# Fitting a minibinder to a receiver domain from Duganella

The site on this target, a response regulator receiver domain-containing protein from Duganella, posed a problem of mixed chemistry. Leucine, isoleucine, methionine and tyrosine side chains lay close to several carboxylates, so a binder had to cover nonpolar surface beside groups that are costly to strip of water.

Target sequence, possibly one domain of the protein: MASQLASRKILIVDDNVDSVDLIADLLSMYGHVTAKAYGGAGGIETAIDFQPDVMLVDLGMPEVTGYAVVKKLRQYPQMDDVVMVAYTAWDDATTRKQTSIAGFDEHLAKPADIERLLEVISLTRPKSPVI

Starting minibinder, 80 residues: QSIFARIRKKKKLNLPEIANFALQIFQRLQDDEISEEEFREIVQGIKSKADDPDVKEILKRLLEKLMRIFERRKKKKKKQ

Predicted complex (target, then binder):
């Protein structure tokens, strides 16, 4: 019960419907509030409406990529505090550099275990000095 | 060593273990690396590993989801 620090709002964006649904279910079991989007365009719209604390975003979605999602959302000041996590099968140095340049705060390689997923959704963005 | 053998070795599963087995089974389903016989054996083996009613309910829901994914994938392969 007290082992979950705070309930967080998590948006999962991936064109793999089964992946989104499973990850959302698992995170909900840990007391988090989840929203789901099955593509990049829907991900942008849902992020604005839902105002998540953390987004898990697949890179290789058709039409609107995960790169396009994060680049677009970083243009919105209300998204400044959102932790953007790239969740992708590609884990090479080039891809990690590209996700950092695109505005992702973290890069998480697929497949991740539950401990790793819980770790990244607990992150916060530094937005002011902490005393 | 297969994830199925690791499941059979454990007497009880806690929530993180259930979550991780669900993720691992899902990955095997996506990669088409699990037979129908293997999948059904795992489902039956895991059902016995939870005594806590809340954990049992979570496990039931996760297994139902994995079963739906398996059946959809099986039907897609047959229909083309």
């Amino acid at each position: 019960m007290a082992s979950q620090l705070a309930s967080r709002k998590i948006l999962i964006v991936d064109d793999n419907v089964d992946s989104v649904d499973l990850i959302a279910d698992l995170l909900s079991m840990y007391g988090h509030v989840t929203a789901k989007a099955y593509g990049g365009a829907g991900g942008i719209e849902t992020a604005i409406d839902f105002q998540p604390d953390v987004m898990l975003v697949d890179l290789g979605m058709p039409e609107v990529t995960g790169y396009a999602v994060v680049k677009k959302l970083r243009q919105y000041p209300q998204m400044d505090d959102v932790v953007m996590v790239a969740y992708t099968a590609w884990d090479d140095a080039t891809t990690r550099k590209q996700t950092s340049i695109a505005g992702f705060d973290e890069h998480l390689a697929k497949p991740a275990d539950i401990e790793r997923l819980l770790e990244v959704i607990s992150l916060t963005r530094p937005k002011s000095p902490v005393i | 060593q297969s994830i199925f053998a690791r499941i059979r070795k454990k007497k009880k599963l806690n929530l993180p273990e259930i979550a991780n087995f669900a993720l691992q089974i899902f990955q095997r389903l996506q990669d088409d690396e699990i037979s129908e016989e293997e999948f059904r054996e795992i489902v039956q083996g895991i059902k016995s590993k939870a005594d806590d009613p809340d954990v049992k309910e979570i496990l039931k829901r996760l297994l139902e989801k994995l079963m739906r994914i398996f059946e959809r994938r099986k039907k897609k392969k047959k229909k083309q």

All structures were computed, and every effect on binding reflects a prediction model's judgement of the interface, not a measurement.

The binder met the target with helices 2 and 4. From helix 2, L15 lay against target M29 and Y30, A19, N20 and L23 gathered around target I114, F26 covered target D18, S19 and L22, and Q27 touched target P111. Helix 4 placed I58 and L62 on target M29, while K65 and R72 paired with target D25 and D18, respectively. Each candidate was made from the best design so far, called the template. Edits always refer to binder residues.

## The surface around target M29, Y30 and I114

The first candidate, P16->I + A19->F + Q30->L, ranked far worse than the start. Where A19 had touched only target I114, phenylalanine also reached L26, M29 and Y30, and the other new side chains made closer contact too. However, binder L15 left target Y30 and binder N20 stopped packing against target I114, suggesting that the added bulk displaced its neighbours.

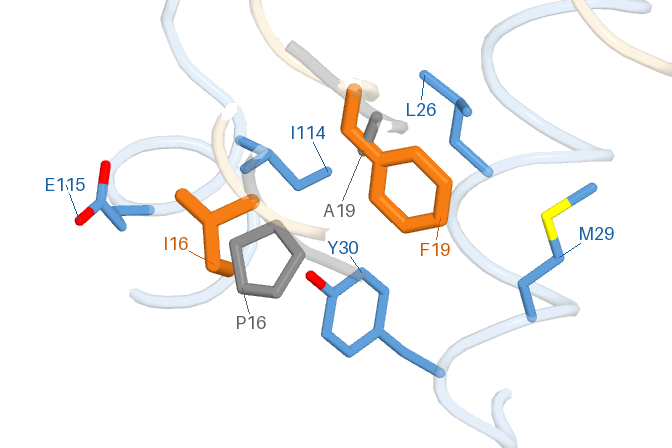
A19->F and P16->I, with old side chains in gray, new ones in orange, and target L26, M29, Y30, I114 and E115 in blue. Dashes in these pictures mark polar contacts in a single prediction; the discussion ignores those that don't recur across predictions.

A19->S + L23->I + D54->R + I58->F was predicted to boost binding. The small serine stayed against target I114 and added a hydrogen bond to Y30, while binder I23 kept the leucine's partners. R54 hydrogen-bonded to the backbone of target M29, where aspartate had made no lasting contact, and F58 extended from target M29 onto D25 and L26. Binder L62 and K65 gave up some packing. No edit could be credited alone, and all four passed into the new template.

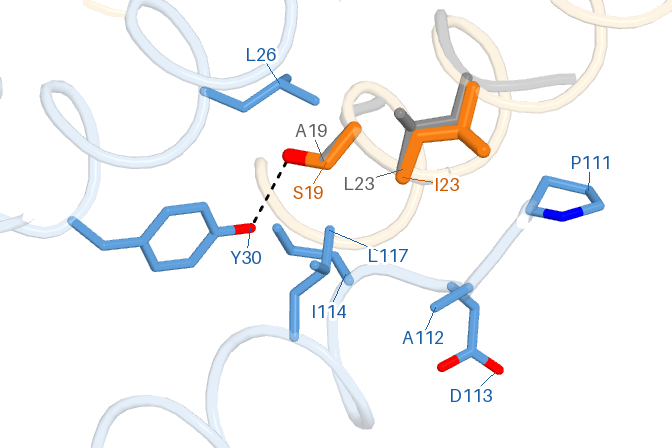
L23->I and A19->S near target L26, Y30, D113 and I114.

With L15->F + Q27->E + V55->I, the modelled interaction got weaker. Position 15 exchanged its packing against target M29 and Y30 for a hydrogen bond from its backbone to Y30. E27 still touched target P111 and I55 found no partner, while binder R54 and I23 lost target M29 and I114, respectively.

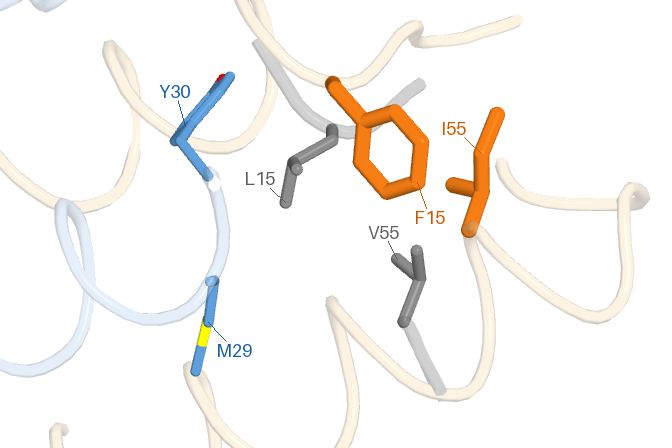
L15->F and V55->I with target M29 and Y30.

Q27->M + R54->Q + I69->V was expected to hurt. M27 and V69 preserved their predecessors' contacts, but the shorter glutamine touched target M1 in place of M29. Binder L15 also left M29, so poorer coverage of that methionine may have contributed.

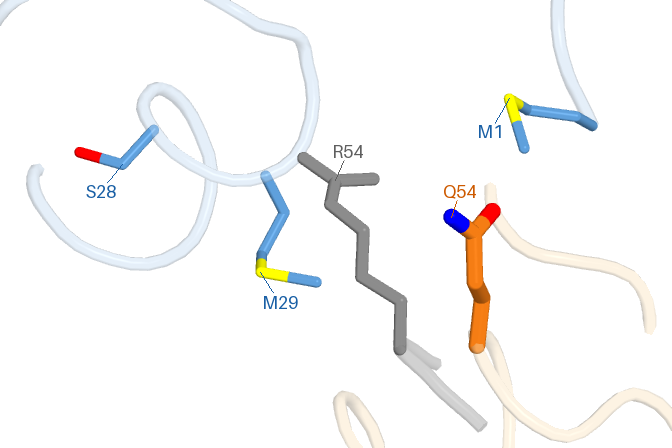
R54->Q beside target M1, S28 and M29.

## Target L22, L26 and the neighbouring loop

A22->P + V55->I + K65->R was predicted to diminish binding sharply. Arginine kept the salt bridge to target D25 and added one to D21, yet binder R54 lost target M29 and binder I23 lost target I114. Proline cannot donate a backbone hydrogen bond, so it may have distorted helix 2.

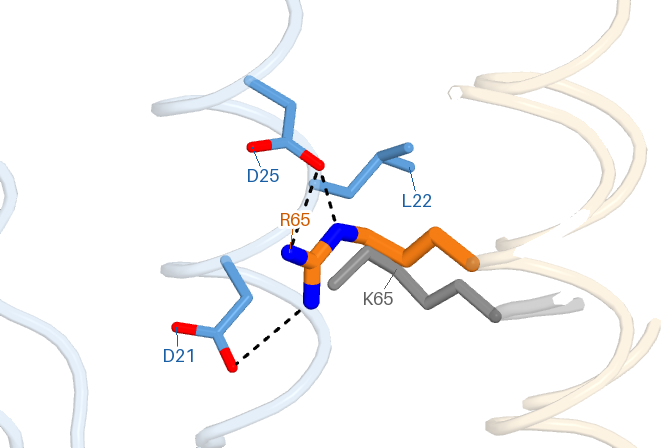
K65->R with target D21, L22 and D25.

The candidate I23->G + R54->P + R72->P ranked far worse. It could not be placed reliably on the target, leaving no new contacts to interpret. Glycine removed the side chain that had met target L26, D113 and I114, and the prolines replaced contacting arginines. All three edits probably also destabilized their helices.

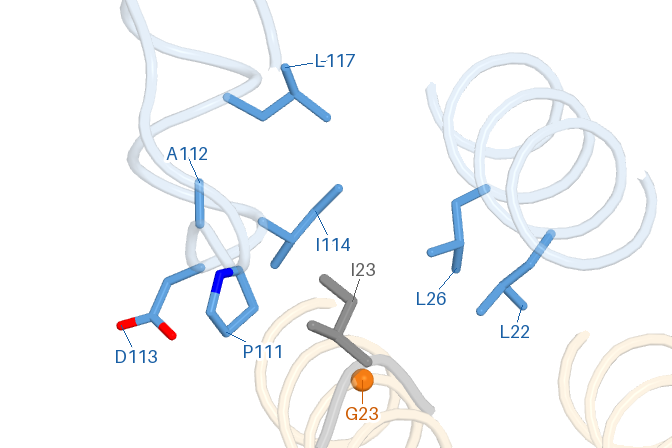
I23->G with target L22, L26, P111 and I114.

For L15->M + I23->V + F58->L + I69->V, the modelled interaction was weaker. V23, a carbon shorter than isoleucine, touched target P111 instead of L26, D113 and I114. L58 held target M29 but not D25 or L26, and M15 kept target Y30 but not M29. A new salt bridge from binder R61 to target D25 apparently did not make up for the thinner packing.

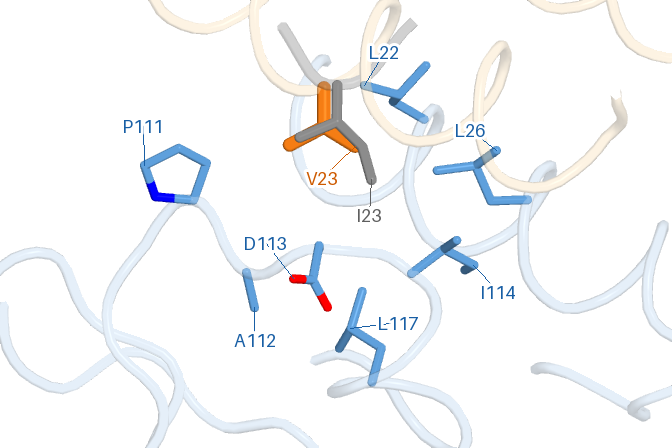
I23->V among target L26, P111, D113 and I114.

A22->L + F26->L + Q27->M + R54->K ranked about level with the template, which was retained. Leucine at binder position 26 covered target D18, S19 and L22 as the ring had done. K54 made no lasting contact and binder I23 lost some packing, while binder Q30 gained hydrogen bonds to target N16 and S19. These changes may have cancelled out.

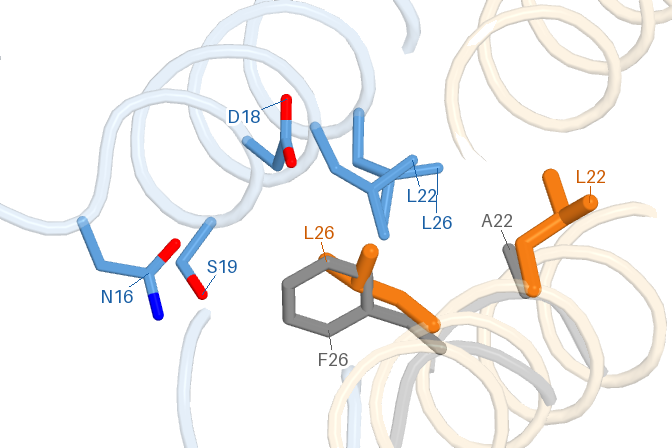
F26->L and A22->L near target N16, D18, S19, L22 and L26.

N20->D + I23->M + K65->S was expected to hurt considerably. Binder D20 kept the hydrogen bond to the backbone of target I114 but lost the one to E115, plausibly because the carboxylates repelled each other. M23 retained only target L26, and S65 offered target D25 a hydrogen bond and packing in place of a salt bridge.

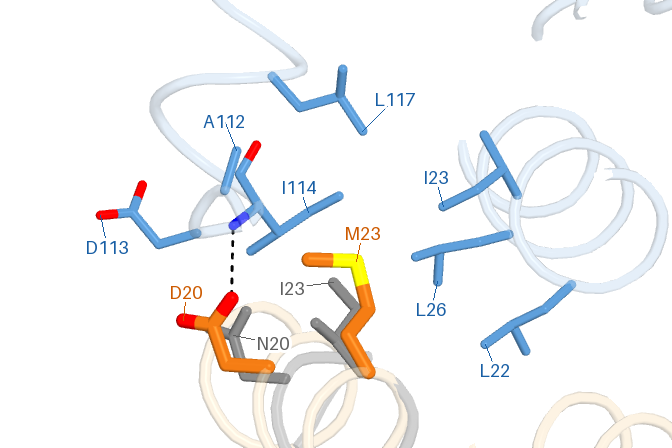
I23->M and N20->D with target L26, D113 and I114.

## The acidic edge at target D18 and D25

R54->Y + L62->R + R72->K made the modelled interaction much weaker. Tyrosine rested on target M29 without the arginine's hydrogen bond. However, R62 gained a salt bridge to target D25, and K72 maintained the one to target D18. The contacts did not explain so large a decline.

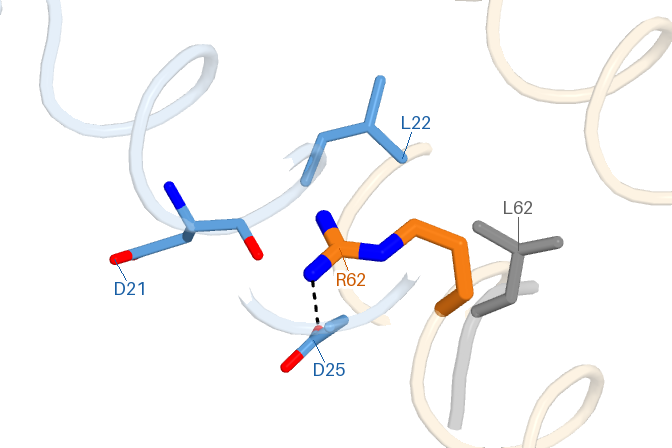
L62->R beside target D21, L22 and D25.

L15->M + F26->H + K65->Y + R72->Y ranked worse. Histidine kept the phenylalanine's partners and hydrogen-bonded to the backbone of target D18, while M15 again lost target M29. The tyrosines removed the salt bridges to target D25 and D18. Although Y65 found hydrogen bonds to the target backbone, these may have been a poor exchange for positive charge along an acidic surface.

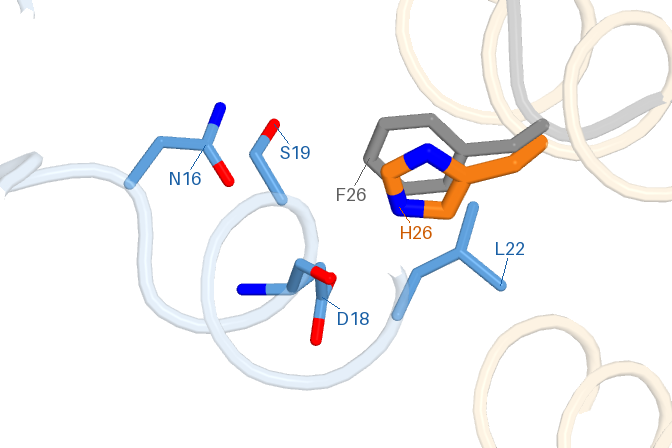
F26->H with target N16, D18, S19 and L22.

## Along binder helix 2, from target Y30 to P111

S19->I + Q27->D + R54->T + R73->E was predicted to diminish binding greatly. I19 packed more widely than serine but could not hydrogen-bond to target Y30, and binder L15 and I23 lost contacts, recalling the apparent crowding by F19. D27 stayed on target P111, T54 fell out of contact, and E73 brought a negative charge close to target D18.

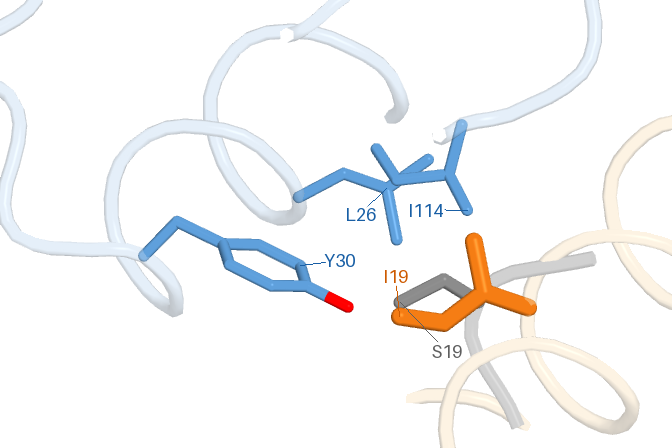
S19->I with target L26, Y30 and I114.

L15->M + A22->D + V55->I + L62->V ranked far worse, and no dependable arrangement of the complex emerged. Binder A22, V55 and L62 had only grazed the target. The cause might therefore have lain in the binder's own packing, or in placing a carboxylate near target L22 and L26.

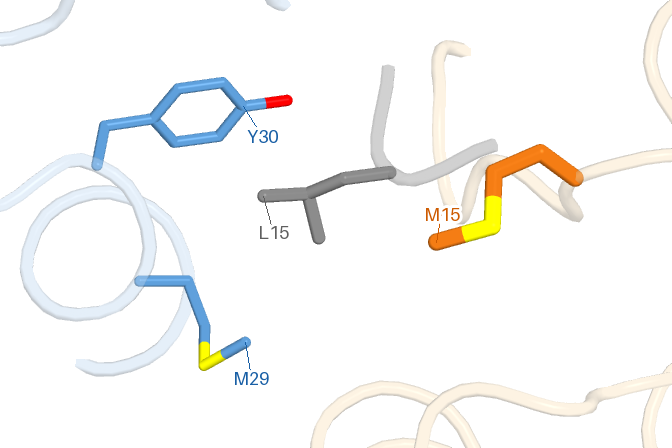
L15->M near target M29 and Y30, with the candidate laid onto the template's pose.

I23->H + Q27->E + R54->Q + R72->A was expected to hurt severely. The binder's position was too uncertain for contacts to be read. A polar ring probably suited target L26 and I114 less well than isoleucine, and alanine could not replace the salt bridge to target D18.

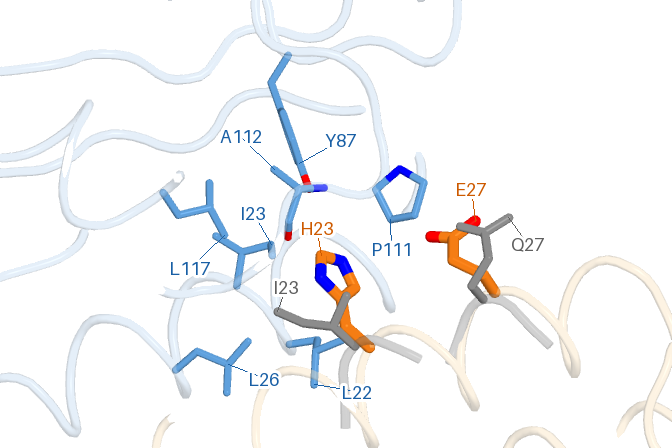
I23->H and Q27->E with target L22, L26, Y87 and P111.

With S19->V + N20->I + Q27->V, the modelled interaction became far weaker, again without a trustworthy placement. The edits removed the side chains that had hydrogen-bonded to target Y30, I114 and E115. They also put three beta-branched residues, which tend to be less comfortable in helices, into helix 2.

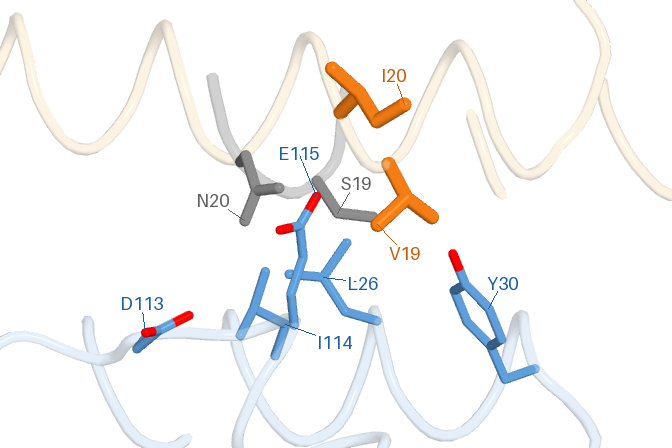
S19->V and N20->I near target Y30, D113, I114 and E115.

Q27->D + Q30->M + I42->T was expected to help, and it became the template. D27 remained against target P111, M30 only brushed target N16, as glutamine had, and T42 in helix 3 made no lasting target contact. The gain in contact came at binder I23, which now also reached target P111 and A112. Helix 2 may have settled closer to this loop, but no edit was isolated, and Q27->D had also appeared in a much poorer candidate.

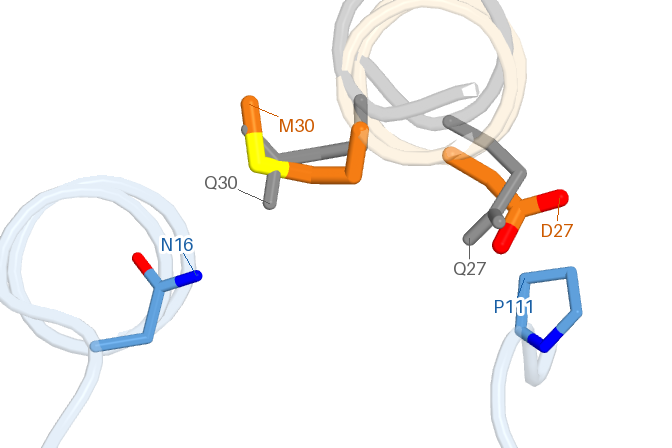
Q27->D and Q30->M with target N16 and P111.

## The interface as a whole

The best design overall carried A19->S + L23->I + Q27->D + Q30->M + I42->T + D54->R + I58->F. It ranked better than the start, and its interface was predicted with confidence.

Final sequence: QSIFARIRKKKKLNLPEISNFAIQIFDRLMDDEISEEEFRETVQGIKSKADDPRVKEFLKRLLEKLMRIFERRKKKKKKQ

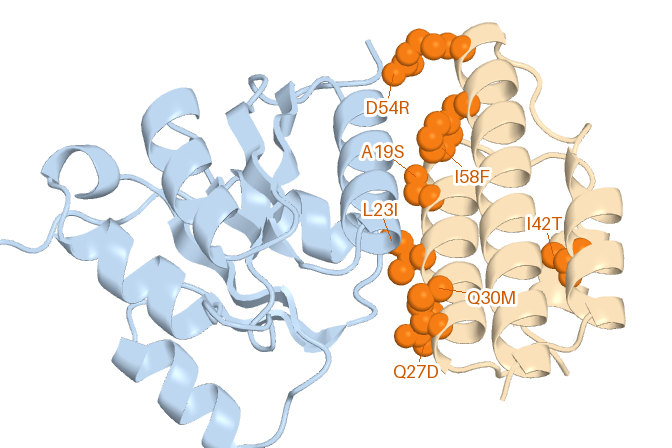
The final complex, with the target in pale blue, the binder in pale orange and side chains that differ from the start as orange spheres.

Because edits always came in groups, the preferences at single positions remained inferences. The predictions favored a closely fitted nonpolar centre on the binder: isoleucine at 23 between target L26 and the stretch from P111 to I114, leucine at 15 on target M29 and Y30, and phenylalanine at 58 across target D25, L26 and M29. Phenylalanine at 26 covered target L22, although leucine appeared tolerable there.

Around that centre, they favored a small serine at 19 for target Y30, asparagine at 20 for the target I114 backbone and E115, and arginine at 54 for the target M29 backbone. Binder K65 and R72 supplied positive charge opposite target D25 and D18. The predictions argued against larger nonpolar residues at 19, glycine, valine, methionine or histidine at 23, prolines within the contacting helices, and acidic residues at 20 or 73, close to the target's own carboxylates.